A nanobody against a Pseudanabaena nucleic acid-binding protein

The target, a nucleic acid-binding protein from Pseudanabaena, or possibly one domain of it: MSLWILDTNHIRYLQNSHPNILKRLVVANPKDVAITDITAEEQIRGWLKFMDVKSERCVWAYKGFRDTLAYLGTINILNFDENAYQIYLDLKKQLTNRVGTKDLQIAAIALSVGGIVVTSNYKDFGQVPNLPIEDWTL

The starting binder, a nanobody: QVQLVESGGGLVRPGGSLRLSCAASGSLDWFDKMGWYRQAPGKQRELVARIKSDGSTNYADSVKGRFTISRDNAKNAVYLQMNSLKPEDTAVYYCNALFKFFVTLDYWGQGTQVTVSS

Predicted starting complex, target first:
């Protein structure tokens, strides 16, 4: 049984109705698809930058923030826990600065649970040893 | 692509019953909510009934006590049991589904005609 972990860009593409991602997603069992705490954080942070009363889109941003909190409550979110943290530290030593911190965290979570990272960023994730990768944009 | 296919519409006399079905091409667990809307000629489309993935339901006031929405996960289908039908229930009934992950695109069926007439 496979566990597919969509990275942040794949979630953004999905939310804009990317047809290839949608097609691949609907043949999977929803229990076998997840995101990480890293992606959840980035989704929330994307709204926080507009949640300033001086922003011309402030009301839209607060609505987007609330809608994001609601949907995150309905999906599988994998935790950046102690096991993932230890794997992250090992990866950081091995890869130094070749892969960004958030991508290393996602990779570490995936390795900790035996999951597959779903990403189009092979340049970075492909550097992680023993990490299964799929690209659902193709 | 996800597809929603409605069936079960038709012509029925006042006081009669119909059962609408909406079949999804994939698992219902991909949808946050599924439901039925209706549109009568010259009117705006209105919510009739909605069911969430946890089984909770919501009904328009005009159909409470007469209509029942249910889901069958094994058949990937949602049903609308319509009892005590009135002429004002005459409309095209559309199945609607909202995908998880805050996807911006709603899924709609083609619609099925329900006509309540003597």
């Amino acid at each position: 049984m496979s566990l597919w972990i969509l990275d942040t860009n794949h979630i953004r593409y999905l939310q804009n109705s990317h047809p290839n991602i949608l097609k691949r997603l609907v043949v999977a069992n929803p229990k076998d698809v997840a995101i990480t705490d890293i992606t959840a954080e980035e989704q929330i942070r994307g709204w926080l930058k507009f949640m300033d009363v001086k922003s011309e889109r402030c009301v839209w941003a607060y609505k987007g923030f609330r809608d994001t909190l609601a949907y995150l409550g309905t999906i599988n979110i994998l935790n950046f826990d102690e096991n993932a943290y230890q794997i992250y530290l090992d990866l950081k030593k091995q890869l130094t600065n070749r892969v960004g911190t958030k991508d290393l965290q996602i990779a570490a979570i995936a390795l900790s649970v035996g999951g597959i990272v779903v990403t189009s960023n092979y340049k970075d994730f492909g550097q992680v040893p023993n990490l299964p990768i799929e690209d659902w944009t193709l | 692509q996800v597809q929603l296919v409605e069936s079960g519409g038709g012509l029925v006399r006042p006081g009669g019953s119909l059962r609408l079905s909406c079949a999804a091409s994939g698992s219902l667990d991909w949808f946050d909510k599924m439901g039925w809307y209706r549109q009568a000629p010259g009117k705006q489309r209105e919510l009739v009934a909605r069911i969430k993935s946890d089984g909770s339901t919501n009904y328009a006031d005009s159909v409470k006590g007469r209509f029942t929405i249910s889901r069958d996960n094994a058949k990937n289908a949602v049903y609308l049991q319509m009892n005590s039908l009135k002429p004002e229930d005459t409309a095209v009934y559309y199945c609607n589904a909202l995908f998880k992950f805050f996807v911006t695109l709603d899924y709609w069926g083609q619609g099925t005609q329900v006509t309540v007439s003597s």

Numbering is sequential along each chain, without an antibody scheme. The site is a largely helical, hydrophobic patch on the target. From the binder's CDR1 loop, D29 meets target P30, while W30 lies across the stretch from target L25 to V33. From CDR3, F99 touches target L22, L25 and V26, F101 touches target I75, and F102 touches target Y71.

All structures and binding outcomes here are computed, not measured. Each step makes substitutions in the template, the best binder so far.

With D to L at position 29 and L to I at position 105, predicted binding strength grows greatly. L29 keeps the contact with target P30, whose nonpolar ring plausibly suits leucine better than a charged aspartate. I105 only grazes target L22. Nearby, binder F101 gains target L25, and binder F102 gains target Q15 and I35. Neither substitution can take sole credit, and both enter the template.

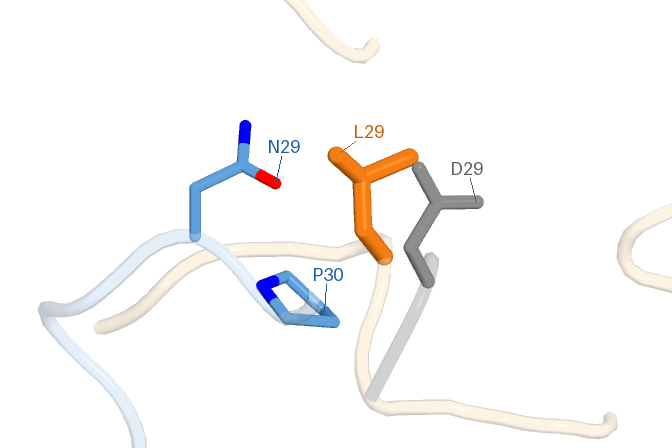
D to L at position 29 beside target N29 and P30, with the old side chain gray, the new one orange and target residues blue. Here and below, any dashes link polar atoms that lie close in one sampled model; the text follows the consensus of the predictions, so the two can differ.

Bearing F to L at position 99 and F to D at position 102, the binder is predicted to bind far less strongly and cannot be placed reliably. The template's F102 nestles among target I11, I35, Y71, L72 and I75, where burying a charge would probably be costly. The smaller L99 may also contribute. The template stays.

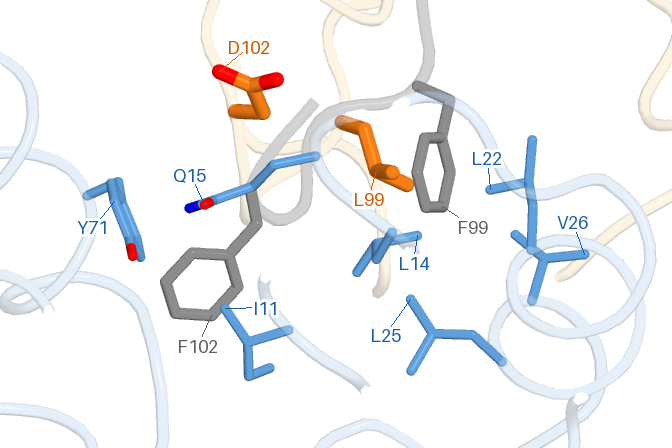
F to L at position 99 and F to D at position 102, with target I11, L22, V26 and Y71.

The variant with L to A at position 29 and W to Y at position 30 engages the target far less strongly in the model, with no dependable pose. Both side chains shrink, presumably covering less of target P30. Tyrosine also lacks the ring NH that lets tryptophan donate a hydrogen bond, and the template's W30 bonds to the backbone of target L25 and A28. Both substitutions are dropped.

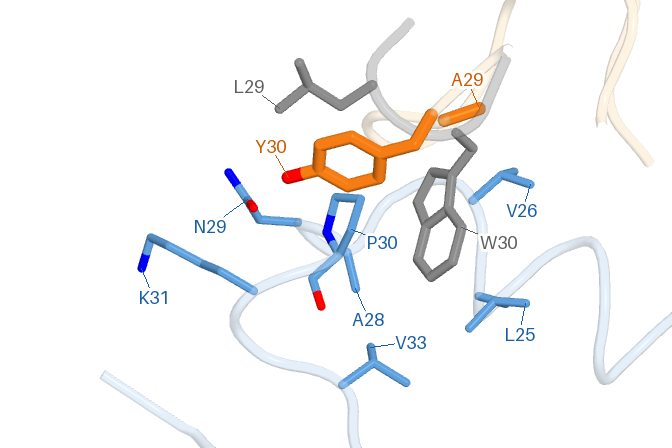
L to A at position 29 and W to Y at position 30, overlaid on the template's pose near target L25, A28 and P30.

Next come L to W at position 29 and F to Y at position 99; predicted binding drops steeply. W29 adds hydrogen bonds to target V26 and N29, but the binder shifts, and Y99 loses target L22 and L25. The new contacts seem not to repay that disruption, and the template stands.

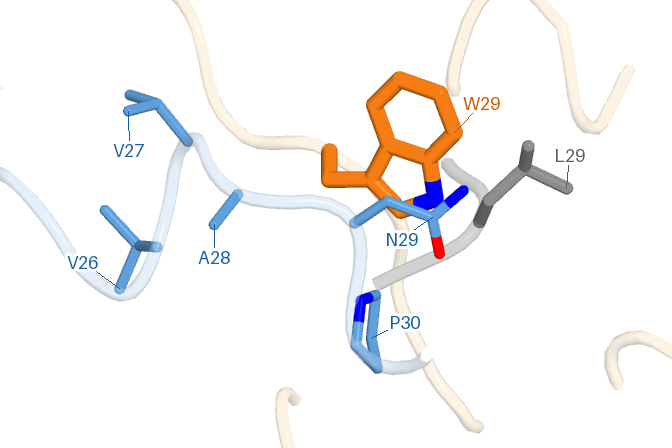
L to W at position 29 near target V26, N29 and P30, with the old binder overlaid on the new pose.

For G to I at position 26, K to R at position 33 and K to R at position 100, computed binding strength grows. I26 supplies a nonpolar side chain against target V26, which glycine only brushed. R100 settles against target Y71, as arginine's flat charged group often does on aromatic rings. Position 33 has no lasting contact before or after. The added packing may outweigh the loss of hydrogen bonds to the target's backbone. All three are carried forward.

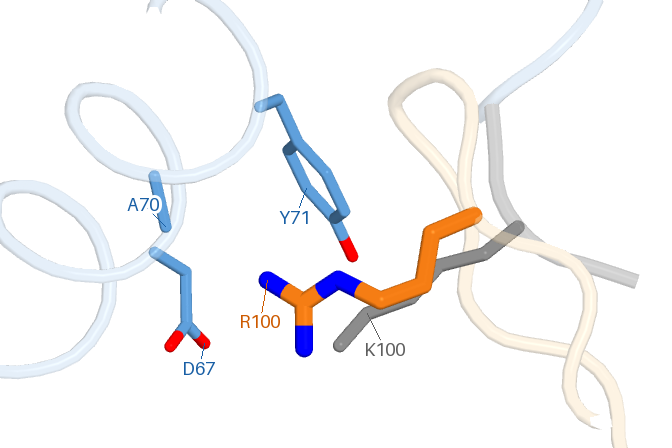
K to R at position 100, with target D67, A70 and Y71.

Bearing W to F at position 30, F to D at position 101 and Y to L at position 107, the binder is expected to bind far less strongly and finds no convincing placement. F30 cannot make W30's hydrogen bond to target A28, and D101 puts a charge where F101 met nonpolar target L14, L25, V33 and I75. Y107 had only skimmed target L22. None is kept.

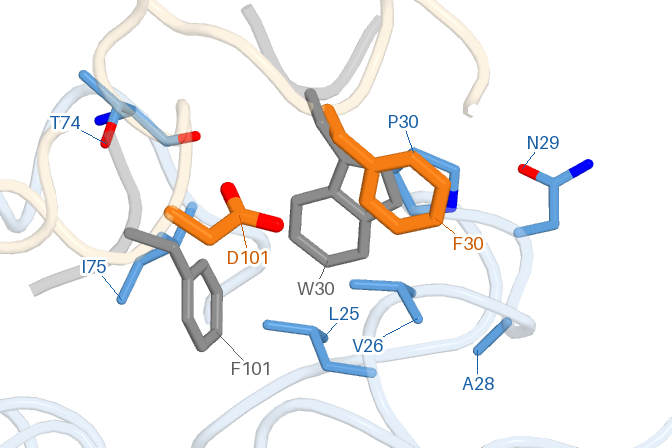
W to F at position 30 and F to D at position 101, with target L25, A28, P30 and I75.

The variant with F to Y at position 101 and Y to W at position 107 engages the target far less strongly in the prediction. Y101 retains only target I75, suggesting that even a hydroxyl fits poorly in this greasy hollow. W107 still just brushes target L22. The template is unchanged.

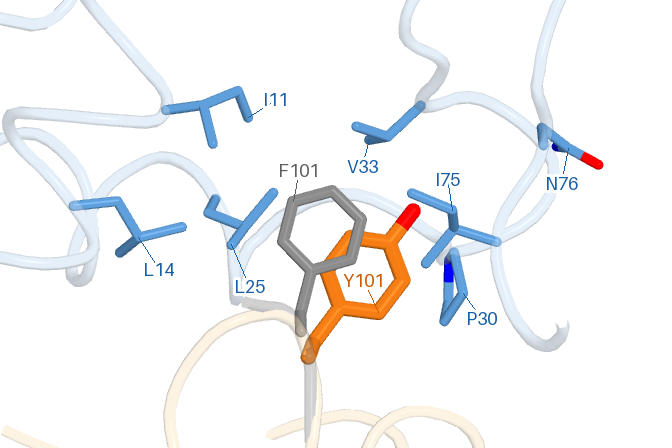
F to Y at position 101, with target L14, L25, V33 and I75.

With S to W at position 27 and F to I at position 102, modelled binding drops. W27 gains target A28, N29 and P30. I102 picks up target L14 but loses target I35, Q43 and L72, so it may be hydrophobic enough yet too short for the pocket. Both are set aside.

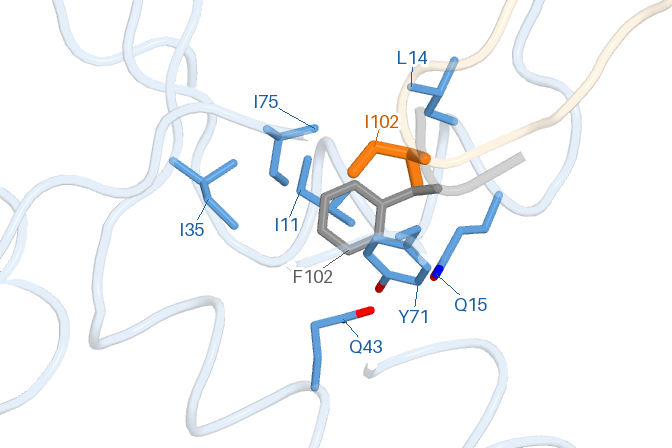
F to I at position 102, with target I11, I35, Q43 and Y71.

For W to F at position 30 and T to M at position 104, predicted binding strength shrinks sharply. F30 still covers target L25, V26 and P30, but loses target V33 and the bond to target A28, a plausible cost of the smaller ring. M104 gives up threonine's hydrogen bond to target Y71, though its share in the outcome is unknown. The template stays.

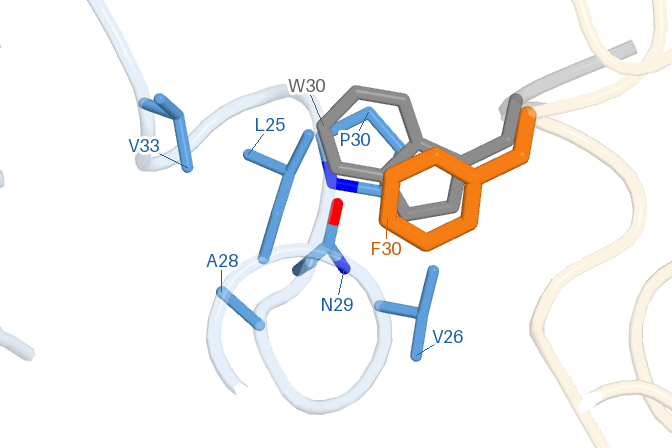
W to F at position 30, with target L25, A28, P30 and V33.

Bearing T to N at position 104 and Y to R at position 107, the binder is computed to bind far less strongly. N104 hydrogen-bonds to target D67 instead of Y71, and R107 grazes target S17. The pose moves, pulling binder R100 off target Y71 and binder F101 off target L25, which may explain the decline. Neither is kept.

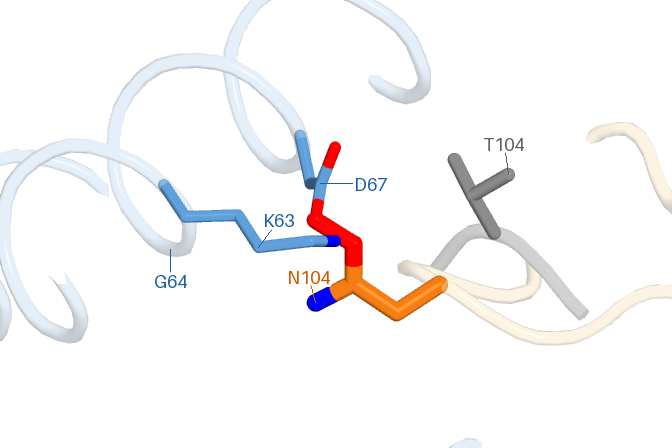
T to N at position 104 near target D67, with the old binder overlaid on the new pose.

The variant with F to L at position 101, V to Y at position 103 and Y to L at position 107 is predicted to engage the target far less strongly, and its position is uncertain. Leucine may underfill F101's hollow, while tyrosine may crowd the spot where V103 met target L14 and Q15. The template stands.

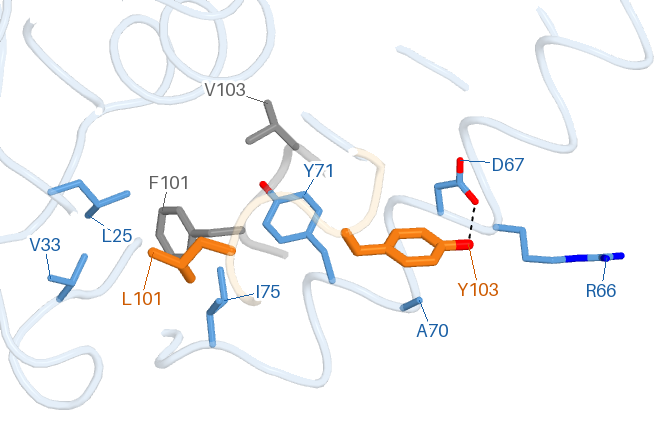
F to L at position 101 and V to Y at position 103, with target L25, V33, Y71 and I75.

Next are L to F at position 29, F to G at position 99 and R to G at position 100; modelled binding drops heavily, leaving no reliable pose. The glycines remove side chains that rested on target L22, V26 and Y71, and probably loosen CDR3. Any effect of F29 is obscured. All are discarded.

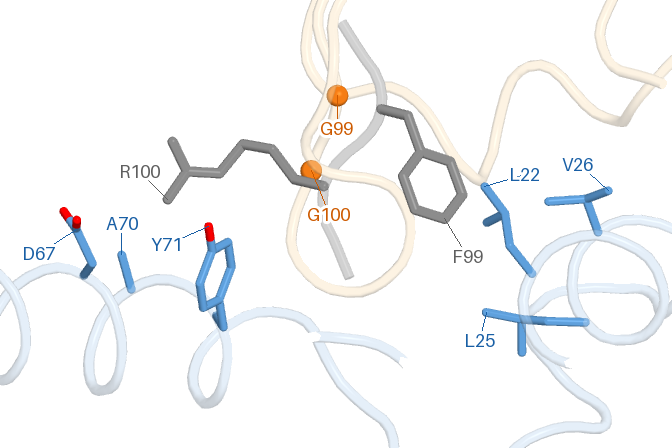
F to G at position 99 and R to G at position 100, overlaid on the template's pose near target L22, V26 and Y71.

For S to T at position 27, T to N at position 104 and Y to S at position 107, expected binding strength shrinks greatly. T27 and S107 lose faint contacts, N104 leaves target Y71 to graze target D67, and binder V2 leaves target V26. These modest changes do not explain so large a fall. The template remains.

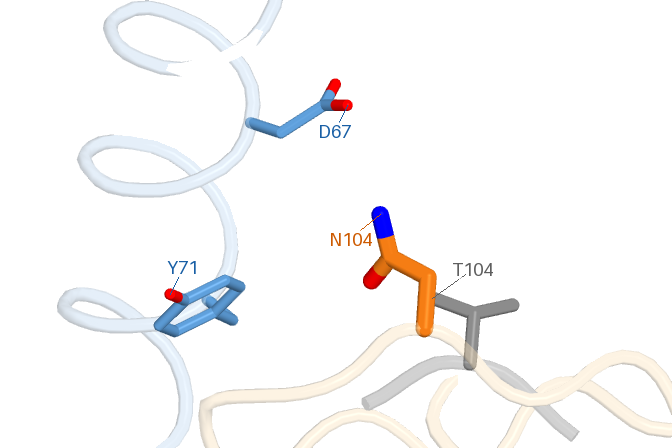
T to N at position 104, with target D67 and Y71.

Bearing R to V at position 100 and F to S at position 102, the binder is predicted to bind far less strongly. V100 touches target T74 instead of Y71, and little S102 only skims target Q15 and Y71. The binder shifts, perhaps because its anchor is gone. Neither substitution is retained.

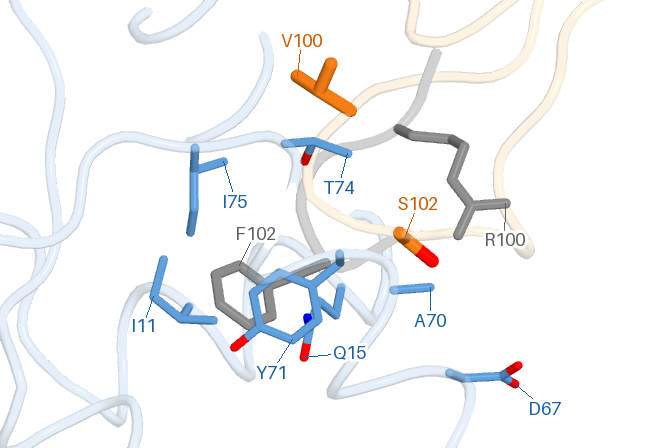
R to V at position 100 and F to S at position 102, with target Q15, Y71 and T74.

The variant with L to F at position 29, F to R at position 102 and Y to R at position 107 engages the target far less strongly in the model. F29 keeps target P30, and R107 still brushes target L22. In a shifted pose, R102 lies against target D67 and Y71, abandoning the hydrophobic pocket, probably because of its charge. The template holds.

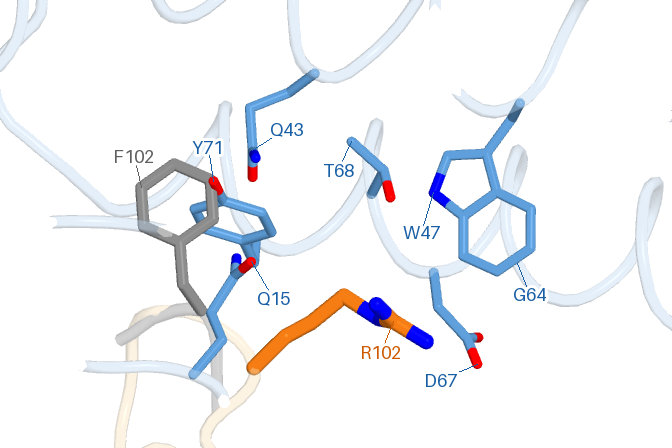
F to R at position 102, with target Q15, D67 and Y71.

With D to P at position 32 and T to D at position 104, predicted binding rises. Neither new residue touches the target consistently, and threonine's bond to target Y71 disappears, so that bond looks dispensable. Elsewhere, binder F101 trades target I75 for I11, binder F102 gains a backbone hydrogen bond to target Y71, and binder I105 settles on target L22. Proline might stiffen CDR1, but the contacts cannot assign credit. Both are kept.

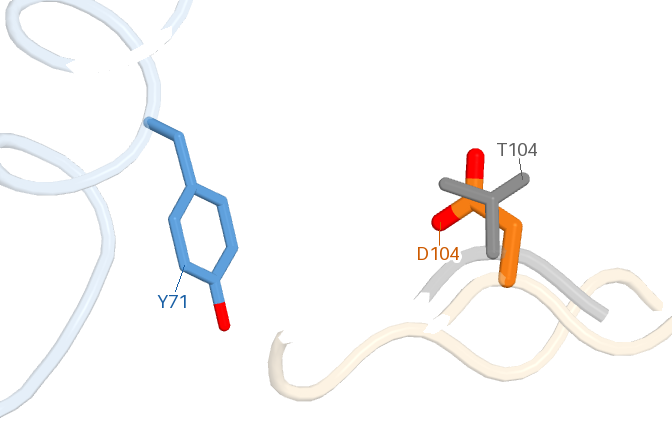
T to D at position 104, with target Y71.

This is the best design overall, confidently placed and predicted to bind far more strongly than the starting nanobody: QVQLVESGGGLVRPGGSLRLSCAASISLLWFPRMGWYRQAPGKQRELVARIKSDGSTNYADSVKGRFTISRDNAKNAVYLQMNSLKPEDTAVYYCNALFRFFVDIDYWGQGTQVTVSS

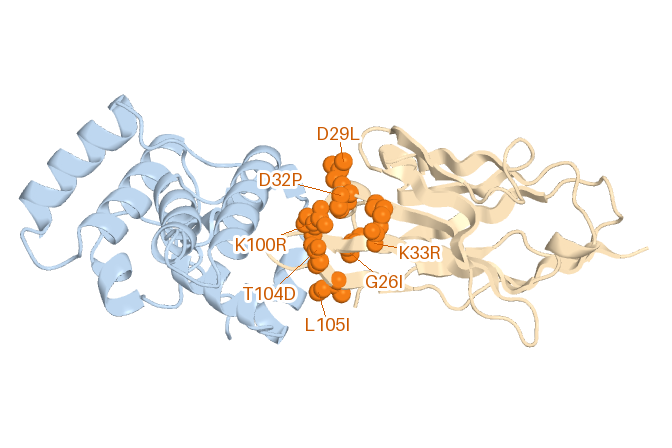
The final complex, with the target pale blue, the binder pale orange and side chains that differ from the start as orange spheres.

Because the substitutions come in groups, lessons about single positions are inferences. The predictions favor an aromatic core on the binder: F102 in the pocket around target I11, I35, Y71, L72 and I75; F101 against target L14, L25 and V33; F99 on target L22 and V26; and W30 covering target P30 while bonding to the backbone of target A28. Around it, they favor aliphatic side chains at binder positions 26, 29, 103 and 105, and R100 on target Y71.

The predictions disfavor charged, polar or smaller replacements in that core, and rim contacts gained at the cost of shifting the pose. Every variant that replaces binder Y107 also fares far worse, though it barely meets the target and never changes alone.